Mutating a helical minibinder against a streptococcal DUF1801 protein

A phenylalanine in a loop near the amino terminus is the landmark of this site on the target, a DUF1801 domain-containing protein from an unclassified Streptococcus. An 83-residue minibinder gathers side chains from its second and third helices around that ring. Every structure and every effect on binding described here is computed, not measured.

Target sequence: MAENKFAPTGQAVEEVFQSIKSVKKQADADLLLELYTSISQENPLVWYPGIIGFGETEYRLDSGRTGLTPRLAFAPRQTTFCLYFDPSFLEEQVSLLNSLGKYKTGKGCVYINKLADIDLDVLQELLKQSL

Starting binder sequence: MSEKEREELREKLRKEILRQMRIFARSYKEAGDKLQYEAAKFFIEKIENNEPLTDFEIAVLYAQAKENNESLFDVVDEYFKLQ

Folding the sequences together gives this model.
Amino acid sequence: MAENKFAPTGQAVEEVFQSIKSVKKQADADLLLELYTSISQENPLVWYPGIIGFGETEYRLDSGRTGLTPRLAFAPRQTTFCLYFDPSFLEEQVSLLNSLGKYKTGKGCVYINKLADIDLDVLQELLKQSL
Amino acid sequence: MSEKEREELREKLRKEILRQMRIFARSYKEAGDKLQYEAAKFFIEKIENNEPLTDFEIAVLYAQAKENNESLFDVVDEYFKLQ
């Protein structure tokens, strides 16, 4: 078994999306899938745990632990969509984030409740610049 | 804040993260949510042993905390900002 917990699983994207009960949230998820696919030019893969990832890049920790992470990723969650970014990149994007709309952040992620809360052109620019 | 005070706060936050995550791991196990249970166990092990996490792994932990409650999210956020 691979030692990397957070890696592609072989699950279908549809399996992740089956947990979405809201028609509006399903439509948002479909739009995000289409947007991320178009921008990344990668086929979506499901990464553990239930994260839709696009592309991959290598990491190496000071401990010597190595593995892969997705280049772009999002996850539909119970109350939000989690949009994953490199934390250093996010710290540099004050102007775009100020224009994004209604969101919250943690380290390496932007949380939105729904796409209607944000400007999709700004999100597209964020995604393009994060690649 | 002195370096000693910073380290004492960091340790307090670490212990609180572990306390809350052990509760949620138990809840995931009882609910049969195998994926979230295994993720919680991974994080508990790494945090308990002060092992490094990748940026992506930290972001997954933040997301897991956010879905559980604001208290855990805030403690996780404060903990990693002290790093």
């Amino acid at each position: 078994m691979a030692e990397n917990k957070f890696a592609p699983t072989g699950q279908a994207v549809e399996e992740v999306f089956q947990s979405i009960k809201s028609v509006k949230k399903q439509a948002d998820a479909d739009l995000l899938l289409e947007l991320y696919t178009s921008i990344s030019q990668e086929n979506p893969l499901v990464w553990y745990p239930g994260i839709i990832g696009f592309g991959e890049t290598e990491y190496r920790l000071d401990s010597g632990r190595t593995g892969l992470t997705p280049r772009l990723a999002f996850a539909p969650r119970q109350t939000t969509f989690c949009l994953y970014f490199d934390p250093s990149f996010l710290e540099e994007q004050v102007s775009l984030l100020n224009s994004l709309g209604k969101y919250k952040t943690g380290k390496g992620c932007v949380y939105i409740n729904k796409l209607a809360d944000i400007d999709l052109d700004v999100l597209q620019e964020l995604l393009k610049q994060s690649l | 804040m002195s370096e000693k005070e910073r380290e004492e706060l960091r340790e307090k936050l670490r212990k609180e993260i572990l306390r809350q995550m052990r509760i949620f791991a138990r809840s995931y196990k009882e609910a049969g949510d195998k994926l979230q249970y295994e993720a919680a166990k991974f994080f508990i092990e790494k945090i308990e042993n002060n092992e490094p996490l990748t940026d992506f792994e930290i972001a997954v932990l933040y997301a897991q905390a956010k879905e559980n409650n604001e208290s855990l999210f805030d403690v996780v956020d404060e903990y990693f900002k002290l790093q």

The landmark is the target's Phe6, which forms a largely nonpolar surface with Pro49, Ile51, Pro70 and Tyr84. The target also presents Tyr48, Tyr59 and Tyr111, along with the basic residues Lys5, Arg65, Arg77, Lys104 and Lys107. Each mutant is made from the best design so far and compared with it.

1. For F56Y, the model expects binding to fall. The binder's Phe56, in helix 3, lies against the target's Phe6, Ile51, Thr69, Pro70 and Tyr84. Tyrosine loses touch with Thr69 and Tyr84, and a backbone hydrogen bond from binder Leu35 to target Tyr48 also disappears. The added hydroxyl probably fits poorly on this nonpolar surface, where it finds no hydrogen-bonding partner. Phenylalanine stays.

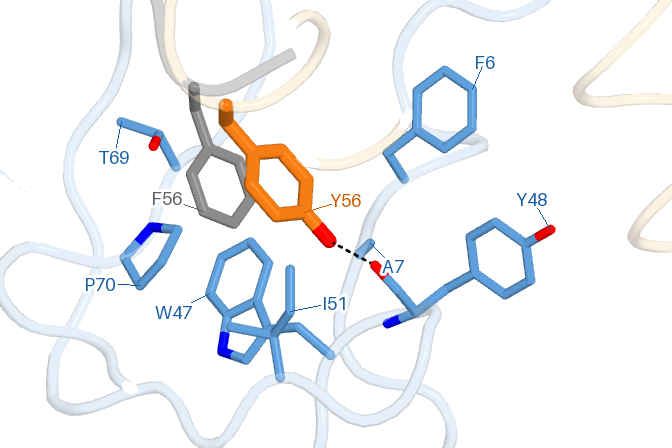
F56Y, with the old side chain in gray, the new one in orange, and target residues including Phe6, Ile51, Thr69 and Pro70 in blue. The close-ups each come from a single predicted structure, whose polar contacts are dashed; the discussion ignores those that don't recur across predictions.

2. The predicted change in binding for E38Q, F42L and F73V together is a large decrease. In the starting binder, Glu38 of helix 2 forms a salt bridge with target Lys5, Phe42 rests against target Lys5 and Phe6, and Phe73 of helix 4 meets target Tyr111. The mutant cannot be placed reliably on the target, so its contacts are unknown. Removing a charge and both rings may strip away too much support at once. None of these mutations is kept.

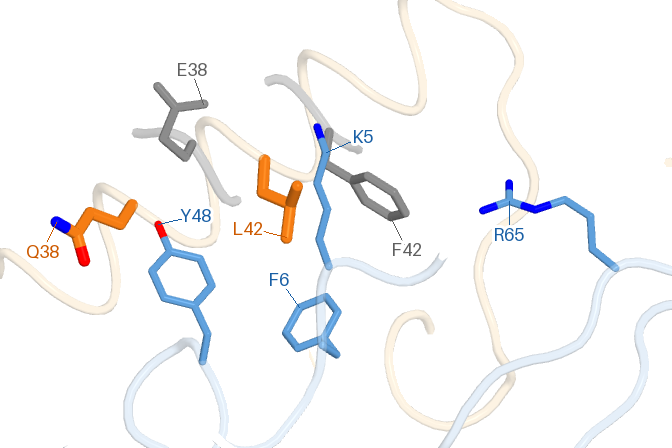
F42L and E38Q, with target Lys5, Phe6, Tyr48 and Arg65.

3. Binding to the target, given T54S, is predicted to rise. The binder's Thr54, in the loop before helix 3, touches target Tyr59 and Leu61. Serine touches only Tyr59, but binder Glu57 gains a hydrogen bond to that same tyrosine. Dropping the methyl group may let these neighbors settle into a better polar contact. T54S is carried forward.

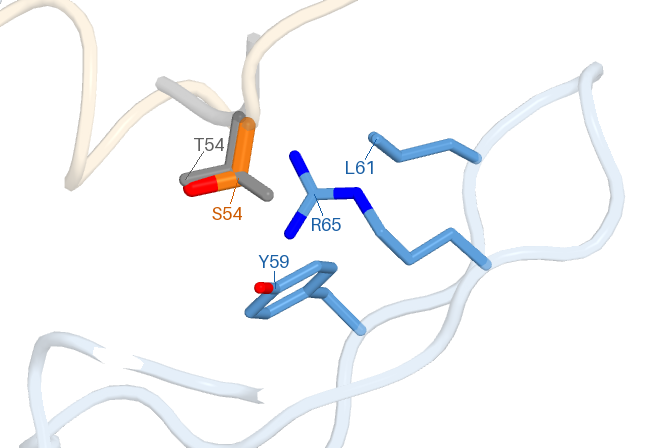
T54S, with target Tyr59, Leu61 and Arg65.

4. The mutant with E38L and A39V is predicted to bind about as well as the best design so far. In binder helix 2, Leu38 gives up the salt bridge to target Lys5 and only grazes Lys5 and Tyr48. Binder Val39 stays against target Tyr48 but loses alanine's backbone hydrogen bond to it, and exchanges target Phe6 for Pro49, which binder Leu35 now reaches too. New nonpolar contact may offset the polar losses. Neither mutation is kept.

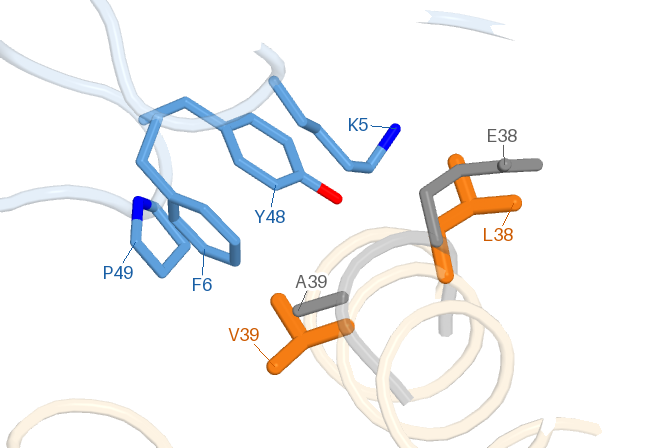
A39V and E38L, with target Lys5, Phe6, Tyr48 and Pro49.

5. For F43L with K66H, the model expects binding to rise. In binder helix 2, Leu43 touches target Phe6 as phenylalanine did. In helix 3, Lys66 held a positive charge near target Lys104, whereas the mostly neutral histidine lies against that lysine and still touches target Tyr111. Binder Leu35 and Gln36 also engage target Pro49, although binder Glu38 loses its salt bridge and Ala39 its backbone hydrogen bond. Relief of repulsion and a resettling of helix 2 are both plausible causes. Both mutations are carried forward.

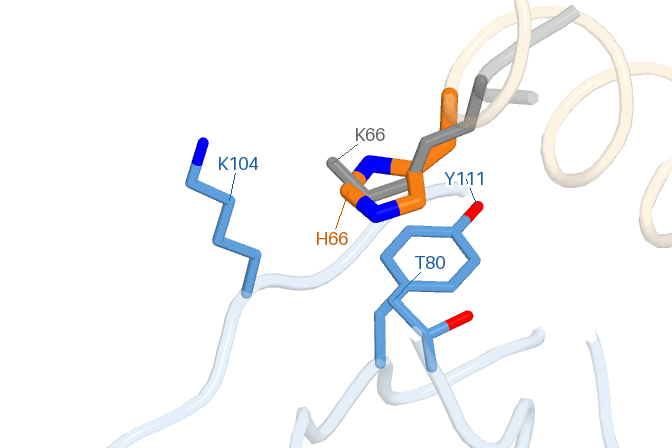
K66H, with target Thr80, Lys104 and Tyr111.

6. The computed effect of F42W, P52E and Y62D is an increase in binding. The binder's Trp42 offers a broader ring to the same target residues, Lys5 and Phe6. Its loop residue Glu52 keeps proline's backbone hydrogen bond to target Arg65 and adds hydrogen bonds to the backbone of target Asp62 and Ser63, despite that aspartate's like charge. In helix 3, the binder's own Asp62 stays against target Gly106 and Lys107 and gains hydrogen bonds to the Lys107 backbone and to Tyr111. The new polar bonds may explain the gain, but no single mutation can be credited. All three are carried forward.

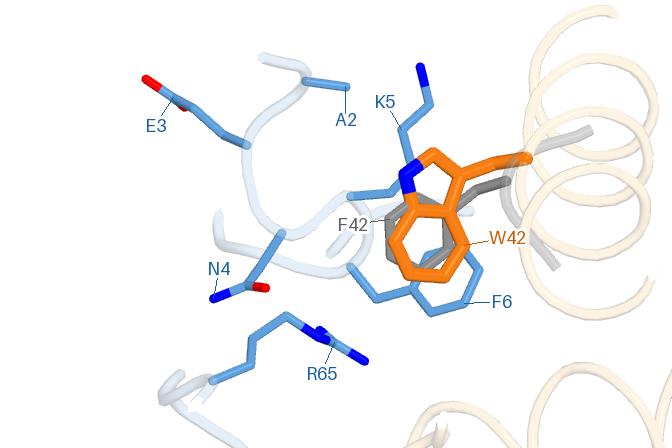
F42W, with target Glu3, Asn4, Lys5, Phe6 and Arg65.

7. Given I23V, E67D and K81E, predicted binding drops. Binder positions 23, in helix 1, and 81, in helix 4, make no lasting contact with the target before or after. In helix 3, Asp67 preserves glutamate's salt bridge to target Arg77, but binder Asp33 and Gln36 lose their hold on that arginine. The shorter acid may draw Arg77 away from its other partners, though the other mutations could act through the binder's fold. All three are discarded.

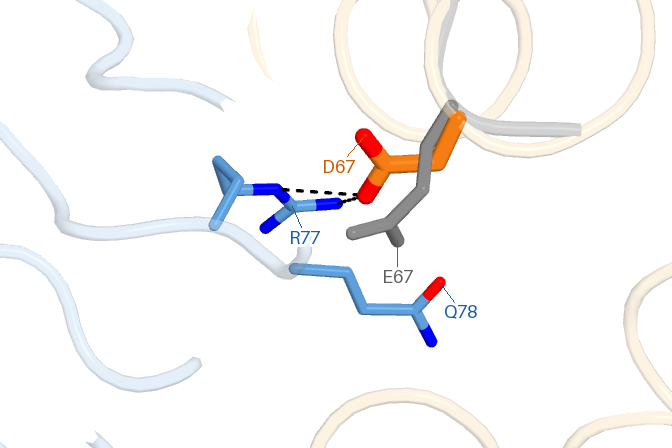
E67D, with target Arg77 and Gln78.

8. The V60I mutant is expected to bind about as well as the best design so far. The binder's Val60, in helix 3, sits against target Phe6 and Pro49, and isoleucine extends to Ile51 as well. Meanwhile binder His66 loses contact with target Lys104. There seems to be room for an extra carbon here, but no net reward for it. Valine stays.

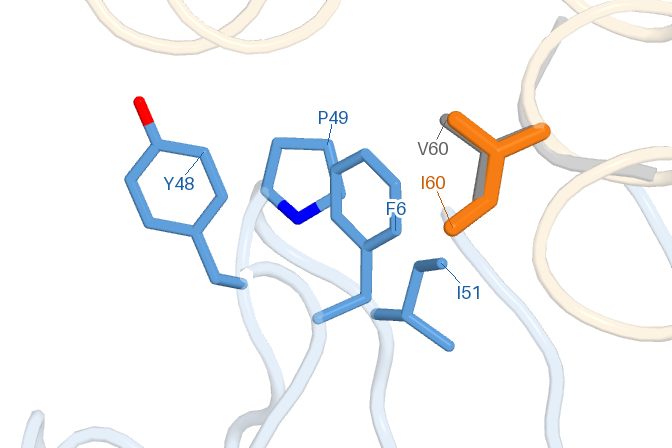
V60I, with target Phe6, Tyr48, Pro49 and Ile51.

9. For D55N with K81E, the model expects binding to fall. At the start of binder helix 3, Asn55 keeps aspartate's contact with target Pro87 and removes a negative charge near target Asp86, while binder position 81 remains off the interface. That looks favorable, so the local contacts do not explain the result. Farther away, binder Ala59 parts from target Gly108, and binder His66 from target Lys104. Neither mutation is kept.

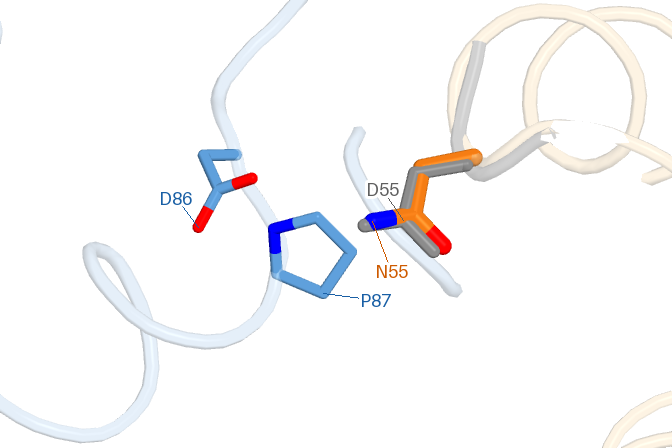
D55N, with target Asp86 and Pro87.

10. The predicted change in binding for E67V is a decrease. Valine cannot replace the salt bridge from binder Glu67 to target Arg77, and it finds no stable contact of its own. Binder Asp33 also loses its bridge to that arginine, and binder Leu35 and Gln36 loosen their hold on target Pro49. Because this mutation comes alone, it suggests that the glutamate supports a wider network. Glutamate stays.

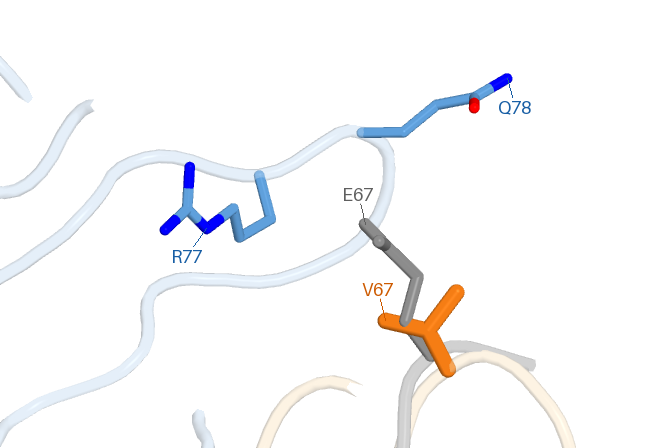
E67V, with target Arg77 and Gln78.

11. Modelled binding, given F56L, stays level. Leucine only brushes the target residues that binder Phe56 lay against: Phe6, Ile51, Thr69, Pro70 and Tyr84. Elsewhere, hydrogen bonds form from binder Gln36 to target Arg77 and from binder Ala39 to target Tyr48, while the one from binder Glu57 to target Tyr59 is among the losses. Taken with F56Y, this suggests that the position tolerates a smaller nonpolar group better than an added hydroxyl. Phenylalanine is retained.

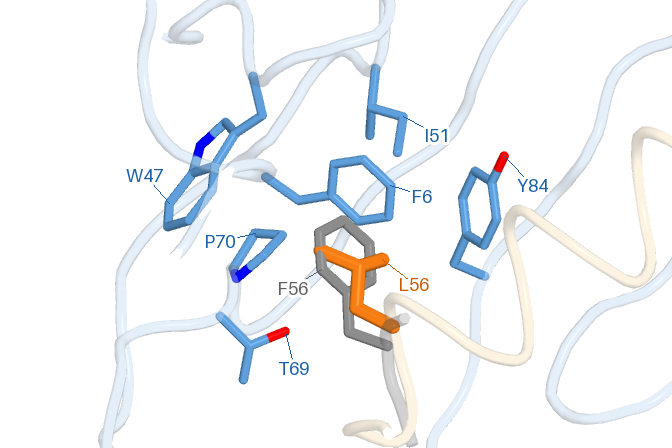
F56L, with target Phe6, Ile51, Thr69, Pro70 and Tyr84.

12. The mutant with L43F and D55N is predicted to bind the target worse. Binder position 43 still touches target Phe6, and position 55 still touches target Pro87, now without a charge beside Asp86. However, binder Asp33 and Gln36 let go of target Arg77, and Gln36 loses its hydrogen bond to target Pro49. The bulkier ring may shift helix 2. D55N has now appeared in two mutants predicted to be weaker, but in neither is it alone. Both mutations are dropped.

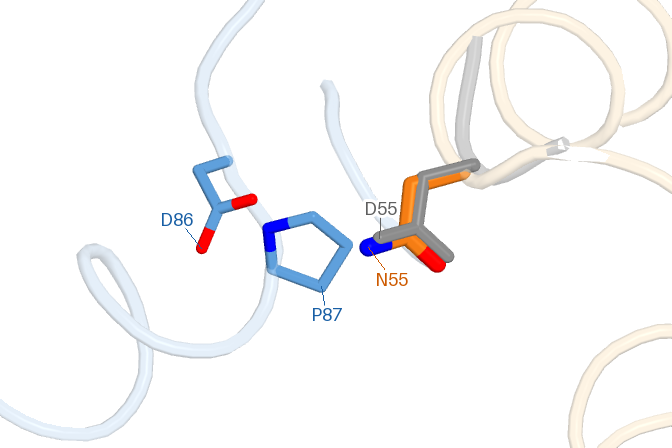
D55N, shown beside target Asp86 and Pro87.

13. The computed effect of A59G, D77N and K81E is a decrease in binding. The binder's Ala59, in helix 3, fits against target Tyr84 and Gly108, whereas glycine makes only glancing contact and generally favors a helix less. In helix 4, binder Asn77 replaces aspartate's salt bridge to target Lys107 with a hydrogen bond to its backbone, and binder Glu81 comes near the like charge of target Glu91. Any of these changes could contribute, and none is kept.

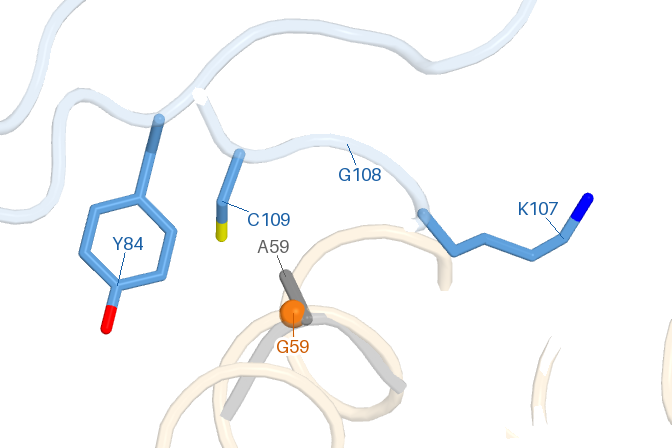
A59G, with target Tyr84, Lys107, Gly108 and Cys109.

14. Given E52P, D62Y and H66A, binding is predicted to drop. Restoring binder Pro52 removes the hydrogen bonds to the backbone of target Asp62 and Ser63. Restoring binder Tyr62 removes those that aspartate's side chain made to target Lys107 and Tyr111. Binder Ala66 still touches target Tyr111 but no longer reaches Lys104. The result fits a useful role for the two acids, although the simultaneous loss of histidine prevents a firm assignment. The best design so far is unchanged.

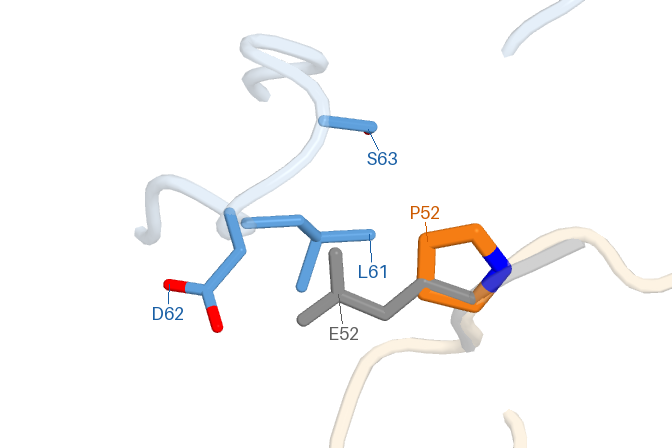
E52P, with target Leu61, Asp62 and Ser63.

15. The A63T mutant is predicted to bind about as well as the best design so far. The binder's Ala63, in helix 3, makes a backbone hydrogen bond to target Tyr111. Threonine keeps it, touches target Arg77 and adds hydrogen bonds to target Tyr84 and Tyr111. In exchange, binder Phe56 loses target Thr69 and Tyr84, and binder Ala59 loses target Gly108. The new bonds appear to come at the cost of neighboring packing. Alanine stays.

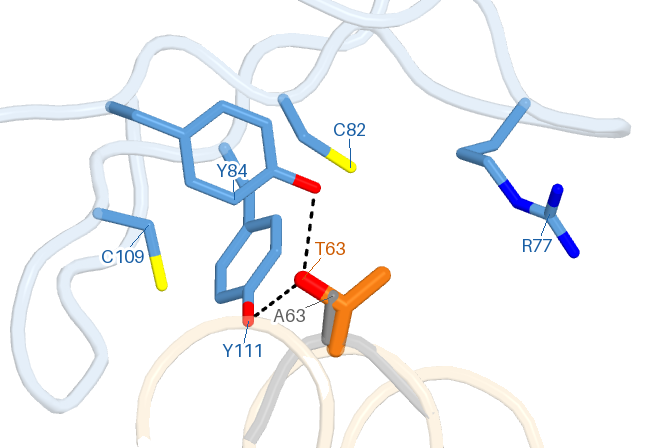
A63T, with target Arg77, Tyr84 and Tyr111.

16. For A63P, the model expects binding to fall sharply. The backbone hydrogen bond to target Tyr111 survives, but more distant contacts rearrange: binder Asp33, Leu35 and Gln36 lose polar links to target Arg77, Tyr48 and Pro49, respectively, while other links form nearby. Proline lacks the amide hydrogen that a helix needs. Since threonine is tolerated here, distortion of binder helix 3 is a likelier cause than size. The mutation is discarded.

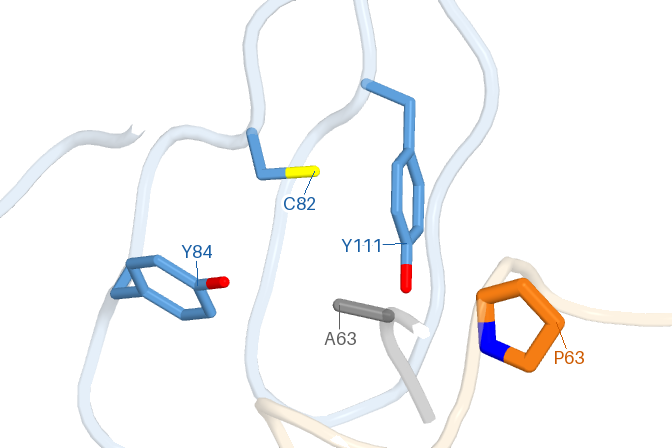
A63P, with target Cys82, Tyr84 and Tyr111.

The best design overall is mutant 6, which carries F42W, F43L, P52E, T54S, Y62D and K66H and is predicted to bind far better than the starting binder.

Final binder sequence: MSEKEREELREKLRKEILRQMRIFARSYKEAGDKLQYEAAKWLIEKIENNEELSDFEIAVLDAQAHENNESLFDVVDEYFKLQ

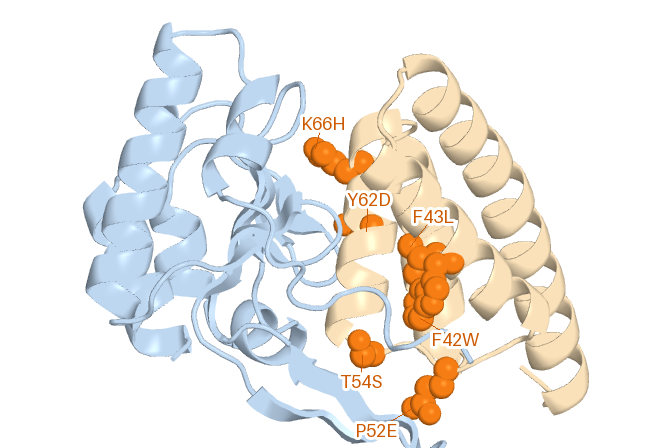
The final complex, with the target in pale blue, the binder in pale orange and the side chains that differ from the start as orange spheres.

The predictions favor a nonpolar center around the target's Phe6, supplied by binder Trp42, Leu43, Phe56 and Val60. Size has some latitude there, since leucine at 56 and isoleucine at 60 each fare about as well. Where helix 3 passes the target's Tyr84 and Tyr111, they favor small residues compatible with a helix: alanine at 59, and alanine or threonine at 63.

Around this center, the predictions favor polar side chains with definite partners. Single mutations support binder Ser54 beside target Tyr59, and binder Glu67 paired with target Arg77. Support is less direct, coming only from combined mutations, for binder Glu52 and Asp62 bonding to the target's backbone, binder Asp77 facing target Lys107, and binder His66 in place of a lysine beside target Lys104. The same caution applies to the choices at binder positions 42, 43 and 59.

In the binder, the predictions disfavor tyrosine at 56, valine at 67 and, most strongly, proline at 63 or the combination of E38Q, F42L and F73V. They also give no reason to add a contact or remove a like charge for its own sake, because each change has to be weighed against what the rest of the interface gives up.